# Redesigning a Minibinder Against a PKD Domain, One Variant at a Time

The target is a PKD domain-containing protein from Methanosarcina barkeri; the sequence shown may be one domain of it.

Target sequence: MDADGKNKVQLTTDSARDSFPVWSTDGKKIAFYSERGGDRGIYTLTLENGNKPVADFSASPTSENMPLKVKFTDKSSNVPISWKWSFGNGKTSTLKSPAYTYSKAGKYTVSLTVKNAKGSSTKTISGYVTVSKK

The binder is a 64-residue minibinder, and this is its first parent sequence: DEELLIVKVDYNGKDLSKKEFKEFKKRMIRRAKEVIYHYSGYEAEFLGAQDDKGEITLPFLVKQ

Predicted structure:
Amino acid sequence: MDADGKNKVQLTTDSARDSFPVWSTDGKKIAFYSERGGDRGIYTLTLENGNKPVADFSASPTSENMPLKVKFTDKSSNVPISWKWSFGNGKTSTLKSPAYTYSKAGKYTVSLTVKNAKGSSTKTISGYVTVSKK
Amino acid sequence: DEELLIVKVDYNGKDLSKKEFKEFKKRMIRRAKEVIYHYSGYEAEFLGAQDDKGEITLPFLVKQ
Repeated sequence: MDADGKNKVQLTTDSARDSFPVWSTDGKKIAFYSERGGDRGIYTLTLENGNKPVADFSASPTSENMPLKVKFTDKSSNVPISWKWSFGNGKTSTLKSPAYTYSKAGKYTVSLTVKNAKGSSTKTISGYVTVSKK
Repeated sequence: DEELLIVKVDYNGKDLSKKEFKEFKKRMIRRAKEVIYHYSGYEAEFLGAQDDKGEITLPFLVKQ
């Protein structure tokens, strides 16, 4: 038995009522009008299946004298939920976008492994950070 | 059996205060769980919001 009216009775239990919900035919999109004060307007929620992440990152600065503090930025796609950094000297981090200080001169290969429930991906940049003596 | 489901919330770049955005995000997480339940029939575990360019990405784990 199709209870079509149920879709319009109570879509939220918070302190605001949302109006005029419209579902796409595959049930993966809903659009609605919100009448809450500062966030009044039309909103869309889109449901997607997750995909294997694709690792990507950048860093700044990548070449200066020791000691060198480097800020690493996660740029991965497809929604990672865990991170593992290798800084090229045996040290690691599980932060999304860590800062790390190299205290010895050298060229360091940096890698990032990202994971979600669909799989993992690793990006490696050989000699990415150059730390000079002085 | 685990599935990764992603709910993307387009709030059309609305100019919200920090407090309004925090409350908006909480409402959208609840709404996303309702959407996932409507679609899948299963409860969803929220994995942490990711905000970018007027869009909020809400990943969920669904265990069957």

Every structure here is modelled, and every statement about binding is a prediction drawn from the modelled interface, not a measurement.

The site centers on the target's strand from T44 to N49. Strand 1 of the binder lies beside it, and the backbones of L4, I6, K8 and D10 hydrogen-bond to the target's G50, E48, T46 and T44. Helix 1 of the binder covers a largely nonpolar patch that includes the target's W23, F32, L45 and L47, while R27 and R31 form salt bridges with the target's D39 and D18. Strands 2 and 3 of the binder reach the target's V79, P80 and I81.

Each variant below starts from the parent sequence, meaning the best design so far. Try to guess each outcome from the description of the old residue.

## 1. V35L and P59A

The first variant carries two substitutions. V35, on helix 1 of the binder, rests against the target's W23. P59, on strand 3, touches the target's V79.

Carrying V35L and P59A, the binder is predicted to be improved in binding relative to the parent sequence, so both substitutions are carried forward. L35 still meets W23 and now also reaches the target's I30, L45 and L47, while A59 keeps its contact with V79. The longer nonpolar side chain at 35 probably helps, though the pair is never split to prove it.

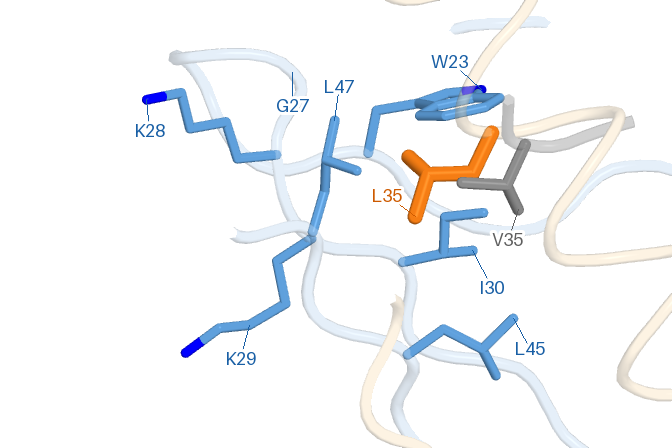
V35L beside the target's W23, I30, L45 and L47, with the old side chain in gray, the new one in orange and the target's residues in blue. The close-ups each come from a single predicted structure, whose polar contacts are dashed; the text counts only contacts that most of the models share.

## 2. V7Y

V7 sits in the middle of the binder's strand 1, where its small side chain packs against the target's L45 and L47.

Variant V7Y is predicted to be strongly affinity-lowering, and the parent sequence stands. The model no longer places the complex with confidence, so there are no new contacts to read. Tyrosine is much larger than valine and carries a polar hydroxyl, so it may simply not fit between the strand and these leucines.

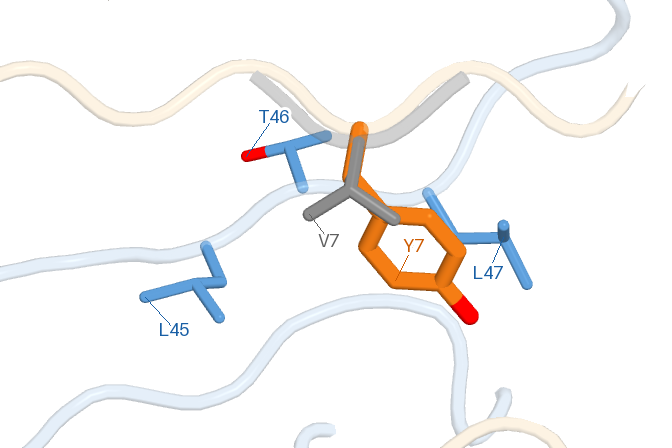
V7Y laid onto the earlier design's pose, near the target's L45, T46 and L47.

## 3. Y39Q and G48L

Y39, on the binder's helix 1, packs against the target's G27, K28 and L47. G48, on strand 2, makes only marginal contact with the target's V79.

The variant with Y39Q and G48L is built from the parent sequence; toward the target, it is predicted to be the weaker binder, and neither substitution is kept. Q39 holds on to L47 alone. L48 gains contact with V79 and I81, but the binder's Q50 loses a hydrogen bond to the backbone of the target's N78. Losing the aromatic ring at 39 may cost more than L48 returns, but the two effects cannot be separated here.

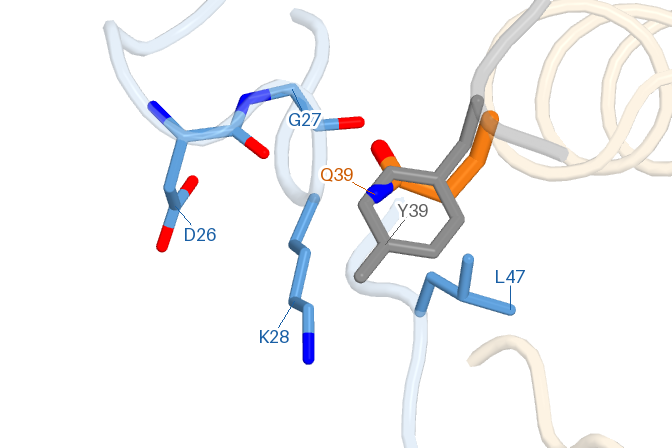
Y39Q near the target's D26, G27, K28 and L47.

## 4. R27K and I36E

R27, on helix 1 of the binder, forms a salt bridge with the target's D39 while also lying against R36, a like charge. I36, on the same helix, packs against the target's L47.

If you make R27K and I36E in this binder, predicted binding to the target goes down sharply, so the parent sequence is unchanged. No reliable placement emerges for either new side chain. R27K preserves the positive charge, whereas I36E puts a negative charge where a nonpolar residue met a leucine. That makes I36E the likelier culprit, but only as an inference, since the two are made together.

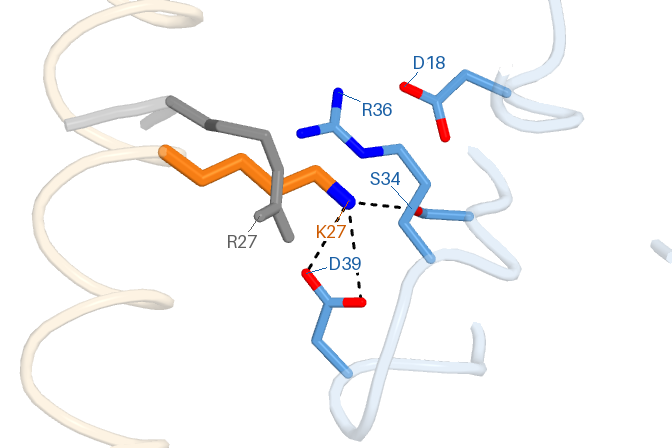
R27K near the target's D18, S34, R36 and D39.

## 5. Q50F

Q50 is on strand 2 of the binder. Its side chain hydrogen-bonds to the backbone of the target's S76, N78 and V79, and it also packs against V79.

It is through Q50F alone that the binder is modified, and its predicted affinity for the target falls steeply. The parent sequence keeps Q50. F50 still packs against V79, but all three hydrogen bonds are gone, as are the contacts between the binder's L4 and the target's A117 and between the binder's T57 and V79. The likely reason is plain: a phenylalanine side chain cannot hydrogen-bond to the loop's backbone as glutamine does.

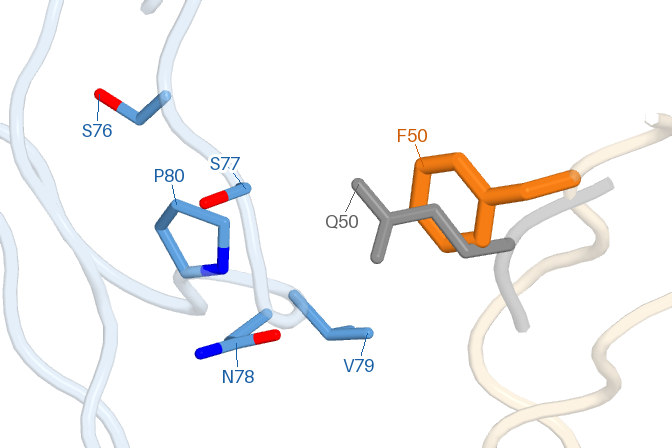
Q50F near the target's S76, S77, N78, V79 and P80.

## 6. Y39H

This variant returns to Y39 on helix 1, which packs against the target's G27, K28 and L47, and changes nothing else.

Carrying Y39H, the binder is predicted to be about unchanged in binding relative to the parent sequence, which therefore stays as it was. H39 keeps K28 and L47 and gives up only G27. Histidine is smaller than tyrosine but still aromatic, which may be enough to preserve the contacts that matter.

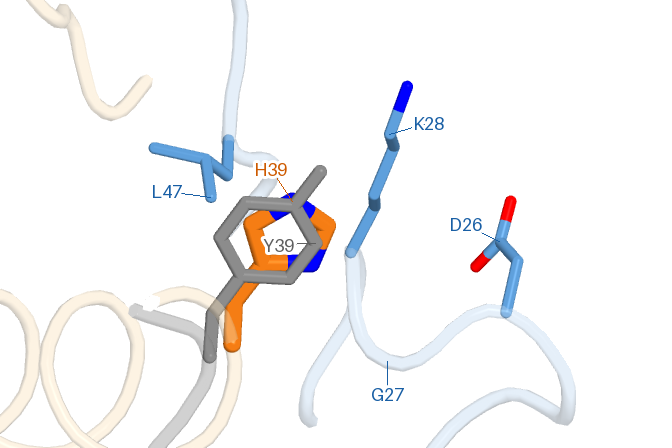
Y39H near the target's D26, G27, K28 and L47.

## 7. V7L and E20A

V7 again faces the target's L45 and L47 from strand 1. E20, near the start of the binder's helix 1, lies at the margin of the interface, just grazing the target's G38.

Variant V7L with E20A is predicted to be strongly affinity-lowering, and neither substitution is adopted. The complex is not modelled confidently, so the contacts offer no explanation. Leucine is nonpolar like valine but larger, so a limit on size at position 7 is a reasonable inference. E20A may contribute as well.

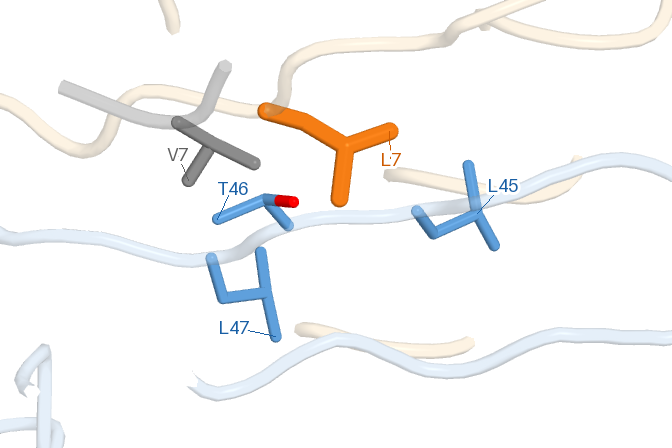
V7L near the target's L45, T46 and L47.

## 8. D10E and L16M

D10 ends the run of backbone hydrogen bonds along the binder's strand 1, pairing with the target's T44. L16, in the loop before helix 1, packs against the target's G38 and D39.

The variant with D10E and L16M is built from the parent sequence; toward the target, it is predicted to be neither clearly stronger nor clearly weaker, and the parent sequence remains. E10 makes the same backbone hydrogen bond, and M16 keeps D39 but not G38. Both substitutions are conservative: one retains the negative charge, the other a flexible nonpolar side chain.

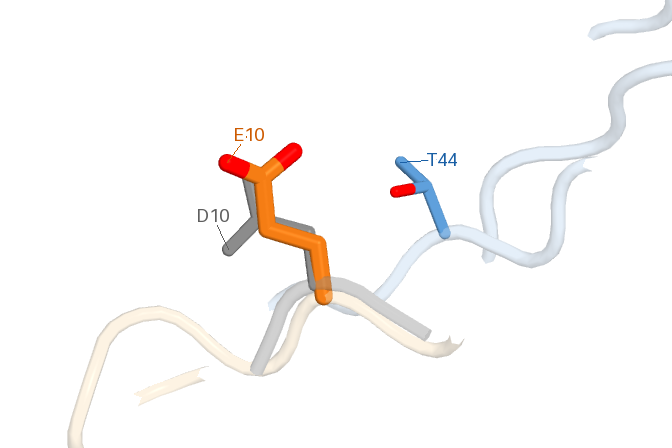
D10E near the target's T44.

## 9. V7I and L61I

V7 packs against the target's L45 and L47, as before. L61, on strand 3 of the binder, has only a slight contact with the target's A117.

If you make V7I and L61I in this binder, predicted binding to the target goes down, and the parent sequence holds. I7 still meets both leucines and I61 still grazes A117, so the direct contacts do not explain the loss. Isoleucine is slightly larger than valine, and a tight fit at 7 may be part of it, but L61I is not ruled out.

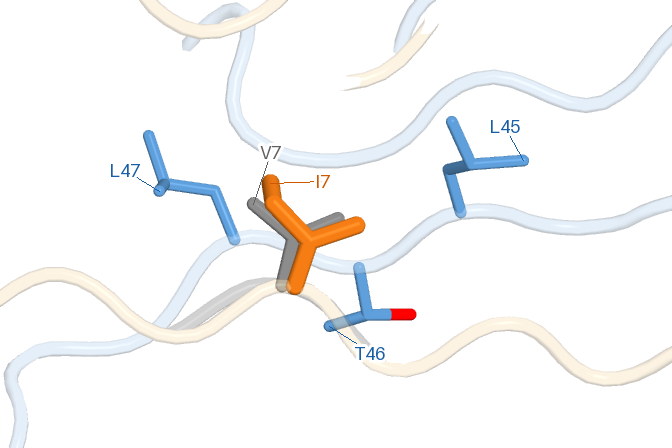
V7I near the target's L45, T46 and L47.

## 10. L4F

L4 opens the binder's strand 1. Its backbone hydrogen-bonds to the target's G50, and its side chain packs against G50, N116, A117 and K118.

It is through L4F that the binder is modified, and its predicted affinity for the target rises. F4 is carried forward into the parent sequence. The backbone hydrogen bond and all four packing partners remain, and elsewhere the binder's I6 now packs against G50 while R27 forms a salt bridge with the target's D18. The larger aromatic side chain probably covers the same surface more fully.

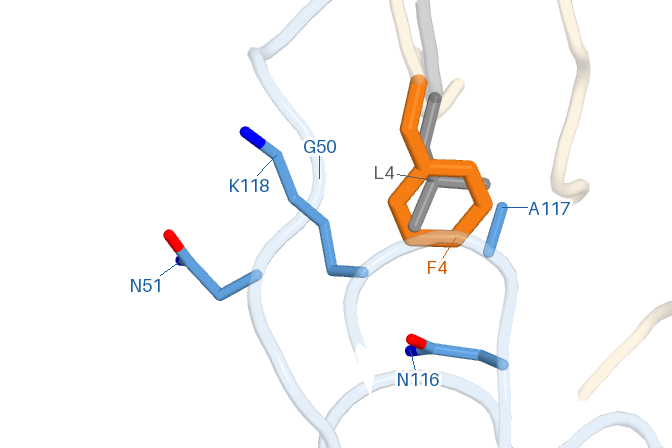
L4F near the target's G50, N51, N116, A117 and K118.

## 11. L47F

The binder's own L47, not to be confused with the target's L47, lies on strand 2 and packs against the target's I81.

Carrying L47F, the binder is predicted to be impaired in binding relative to the parent sequence, which keeps its leucine. F47 still packs against I81, so the listed contacts do not account for the loss. The bulk of the ring may be hard to accommodate here.

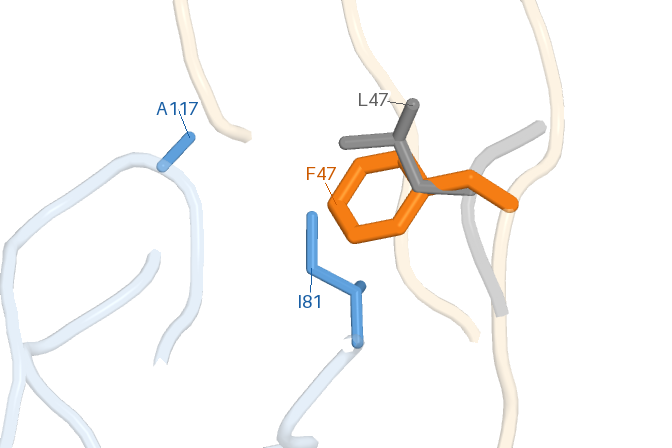
L47F near the target's I81 and A117.

## 12. H38R

H38, on helix 1 of the binder, packs against the target's W23.

Variant H38R is predicted to be roughly affinity-preserving, so the parent sequence is kept. R38 stays against W23 and adds a salt bridge with the target's D2. The binder's N12 also gains a hydrogen bond to the backbone of the target's I42, while L35 loses its contact with K28. The new charge pair is favorable on paper, but its gain may be offset by other costs.

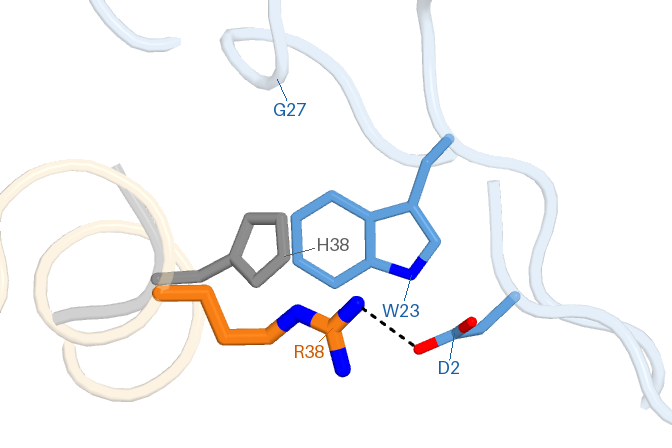
H38R near the target's D2, W23 and G27.

## 13. V7D and L35F

V7 packs against the target's L45 and L47. L35, on helix 1, now touches the target's W23, K28, I30, L45 and L47.

The variant with V7D and L35F is built from the parent sequence; toward the target, it is predicted to be by far the weaker binder, and both substitutions are dropped. No confident arrangement is available to inspect. V7D places a negative charge against two leucines, a poor match in polarity, but L35F changes a central contact too, and the blame cannot be divided.

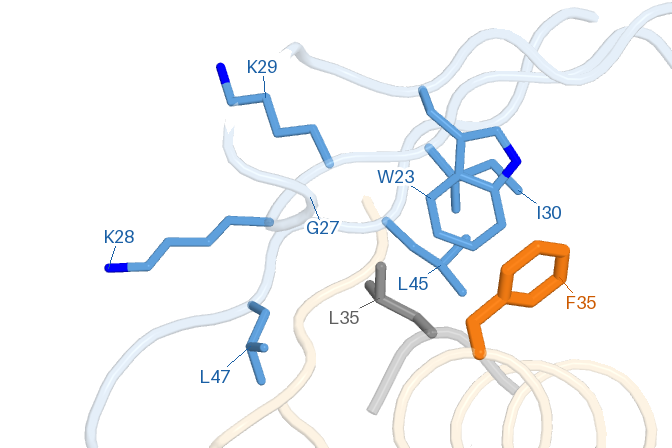
L35F laid onto the earlier design's pose, near the target's W23, G27, K28, K29, I30, L45 and L47.

## 14. V7I and L35A

The same two binder positions change again: V7, against the target's L45 and L47, and L35, which reaches W23, K28, I30, L45 and L47.

If you make V7I and L35A in this binder, predicted binding to the target goes down by a large margin, leaving the parent sequence in place. I7 keeps both leucines, but A35 retains only I30. The backbone hydrogen bond from D10, the R27 salt bridge with D18 and the packing of I36 on the target's L47 also disappear. Alanine is probably too short to cover this patch, although V7I may share the cost.

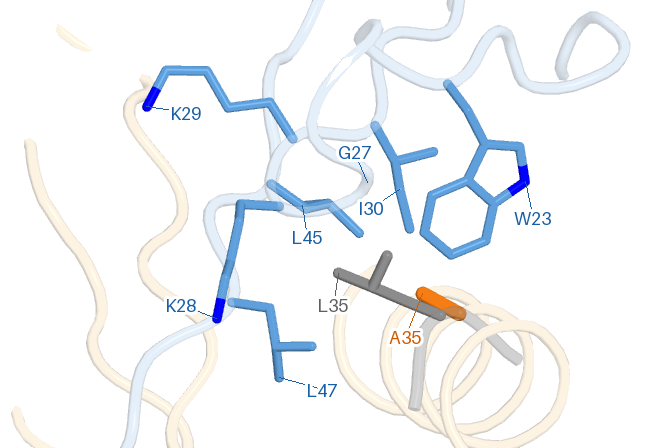
L35A near the target's W23, G27, K28, K29, I30, L45 and L47.

## 15. F24W

F24, on the binder's helix 1, packs against the target's Y43.

It is through F24W that the binder is modified, and its predicted affinity for the target holds about steady. The parent sequence retains F24. W24 keeps Y43 and adds D39, and the binder's R31 picks up a contact with the target's D14. One large aromatic residue replaces another, so similar binding is a sensible expectation, even with the extra contacts.

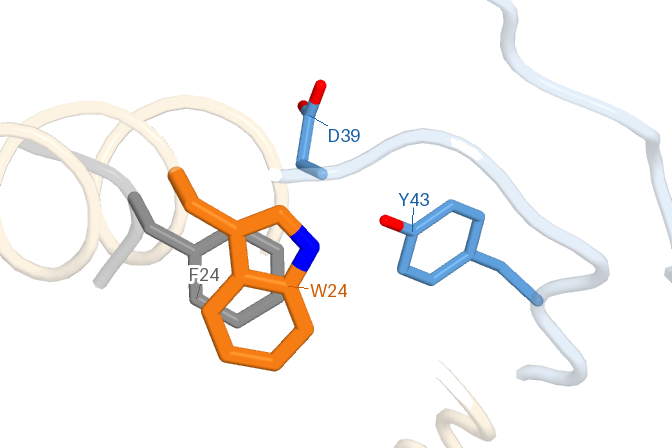
F24W near the target's D39 and Y43.

## 16. L16I

L16, in the loop before helix 1, packs against the target's D39.

Carrying L16I, the binder is predicted to be about unchanged in binding relative to the parent sequence, and L16 stays. I16 only brushes D39, and the salt bridge between the binder's R27 and the target's D18 is lost. Contact with a charged residue probably gives a nonpolar side chain little to lose.

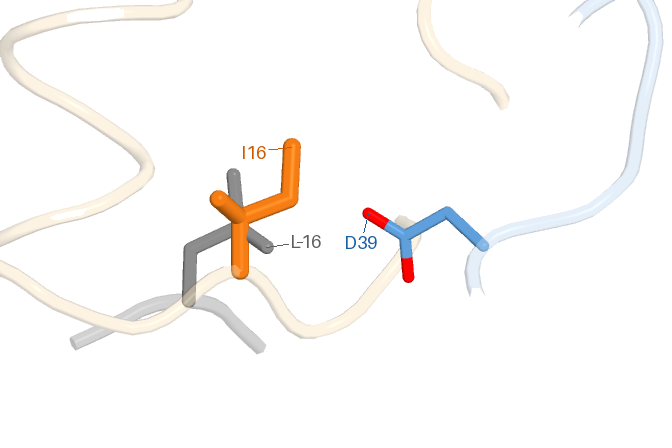
L16I near the target's D39.

## The final design

The best design overall is the parent sequence reached with L4F, carrying V35L, P59A and L4F. It is predicted to bind far more strongly than the starting design.

Final sequence: DEEFLIVKVDYNGKDLSKKEFKEFKKRMIRRAKELIYHYSGYEAEFLGAQDDKGEITLAFLVKQ

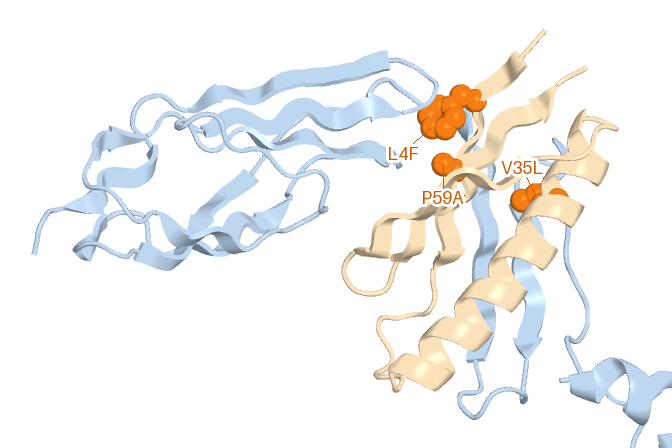
The whole final complex, with the target in pale blue, the binder in pale orange and the side chains that differ from the start as orange spheres.

## What this target wants from a binder

The predictions favor a strand laid along the target's T44 to G50, with a nonpolar helix face over its W23, I30, L45 and L47. At position 4, a large aromatic side chain is preferred to leucine. Position 7 favors valine: tyrosine alone is heavily penalized, and leucine, isoleucine and aspartate all appear in weaker variants, though always with a partner substitution.

At position 35, leucine looks best. It arrives in an improved pair, and alanine and phenylalanine appear only in much weaker ones, so the support is good but not isolated. Position 50 needs a side chain that can hydrogen-bond to the backbone of the target's loop at S76 to V79; packing alone does not replace it. Leucine is preferred to phenylalanine at the binder's position 47.

Other positions are more forgiving. Position 39 accepts tyrosine or histidine, position 24 accepts phenylalanine or tryptophan, and position 38 accepts histidine or arginine. Position 16 tolerates isoleucine and, alongside D10E, methionine.

The predictions advise against adding bulk at position 7 and against giving up the hydrogen bonds at 50. They also counsel caution about placing charge against the target's leucines, as V7D and I36E do, though neither is tested alone. Finally, extra contacts are no guarantee: H38R and F24W both gain some without a predicted improvement.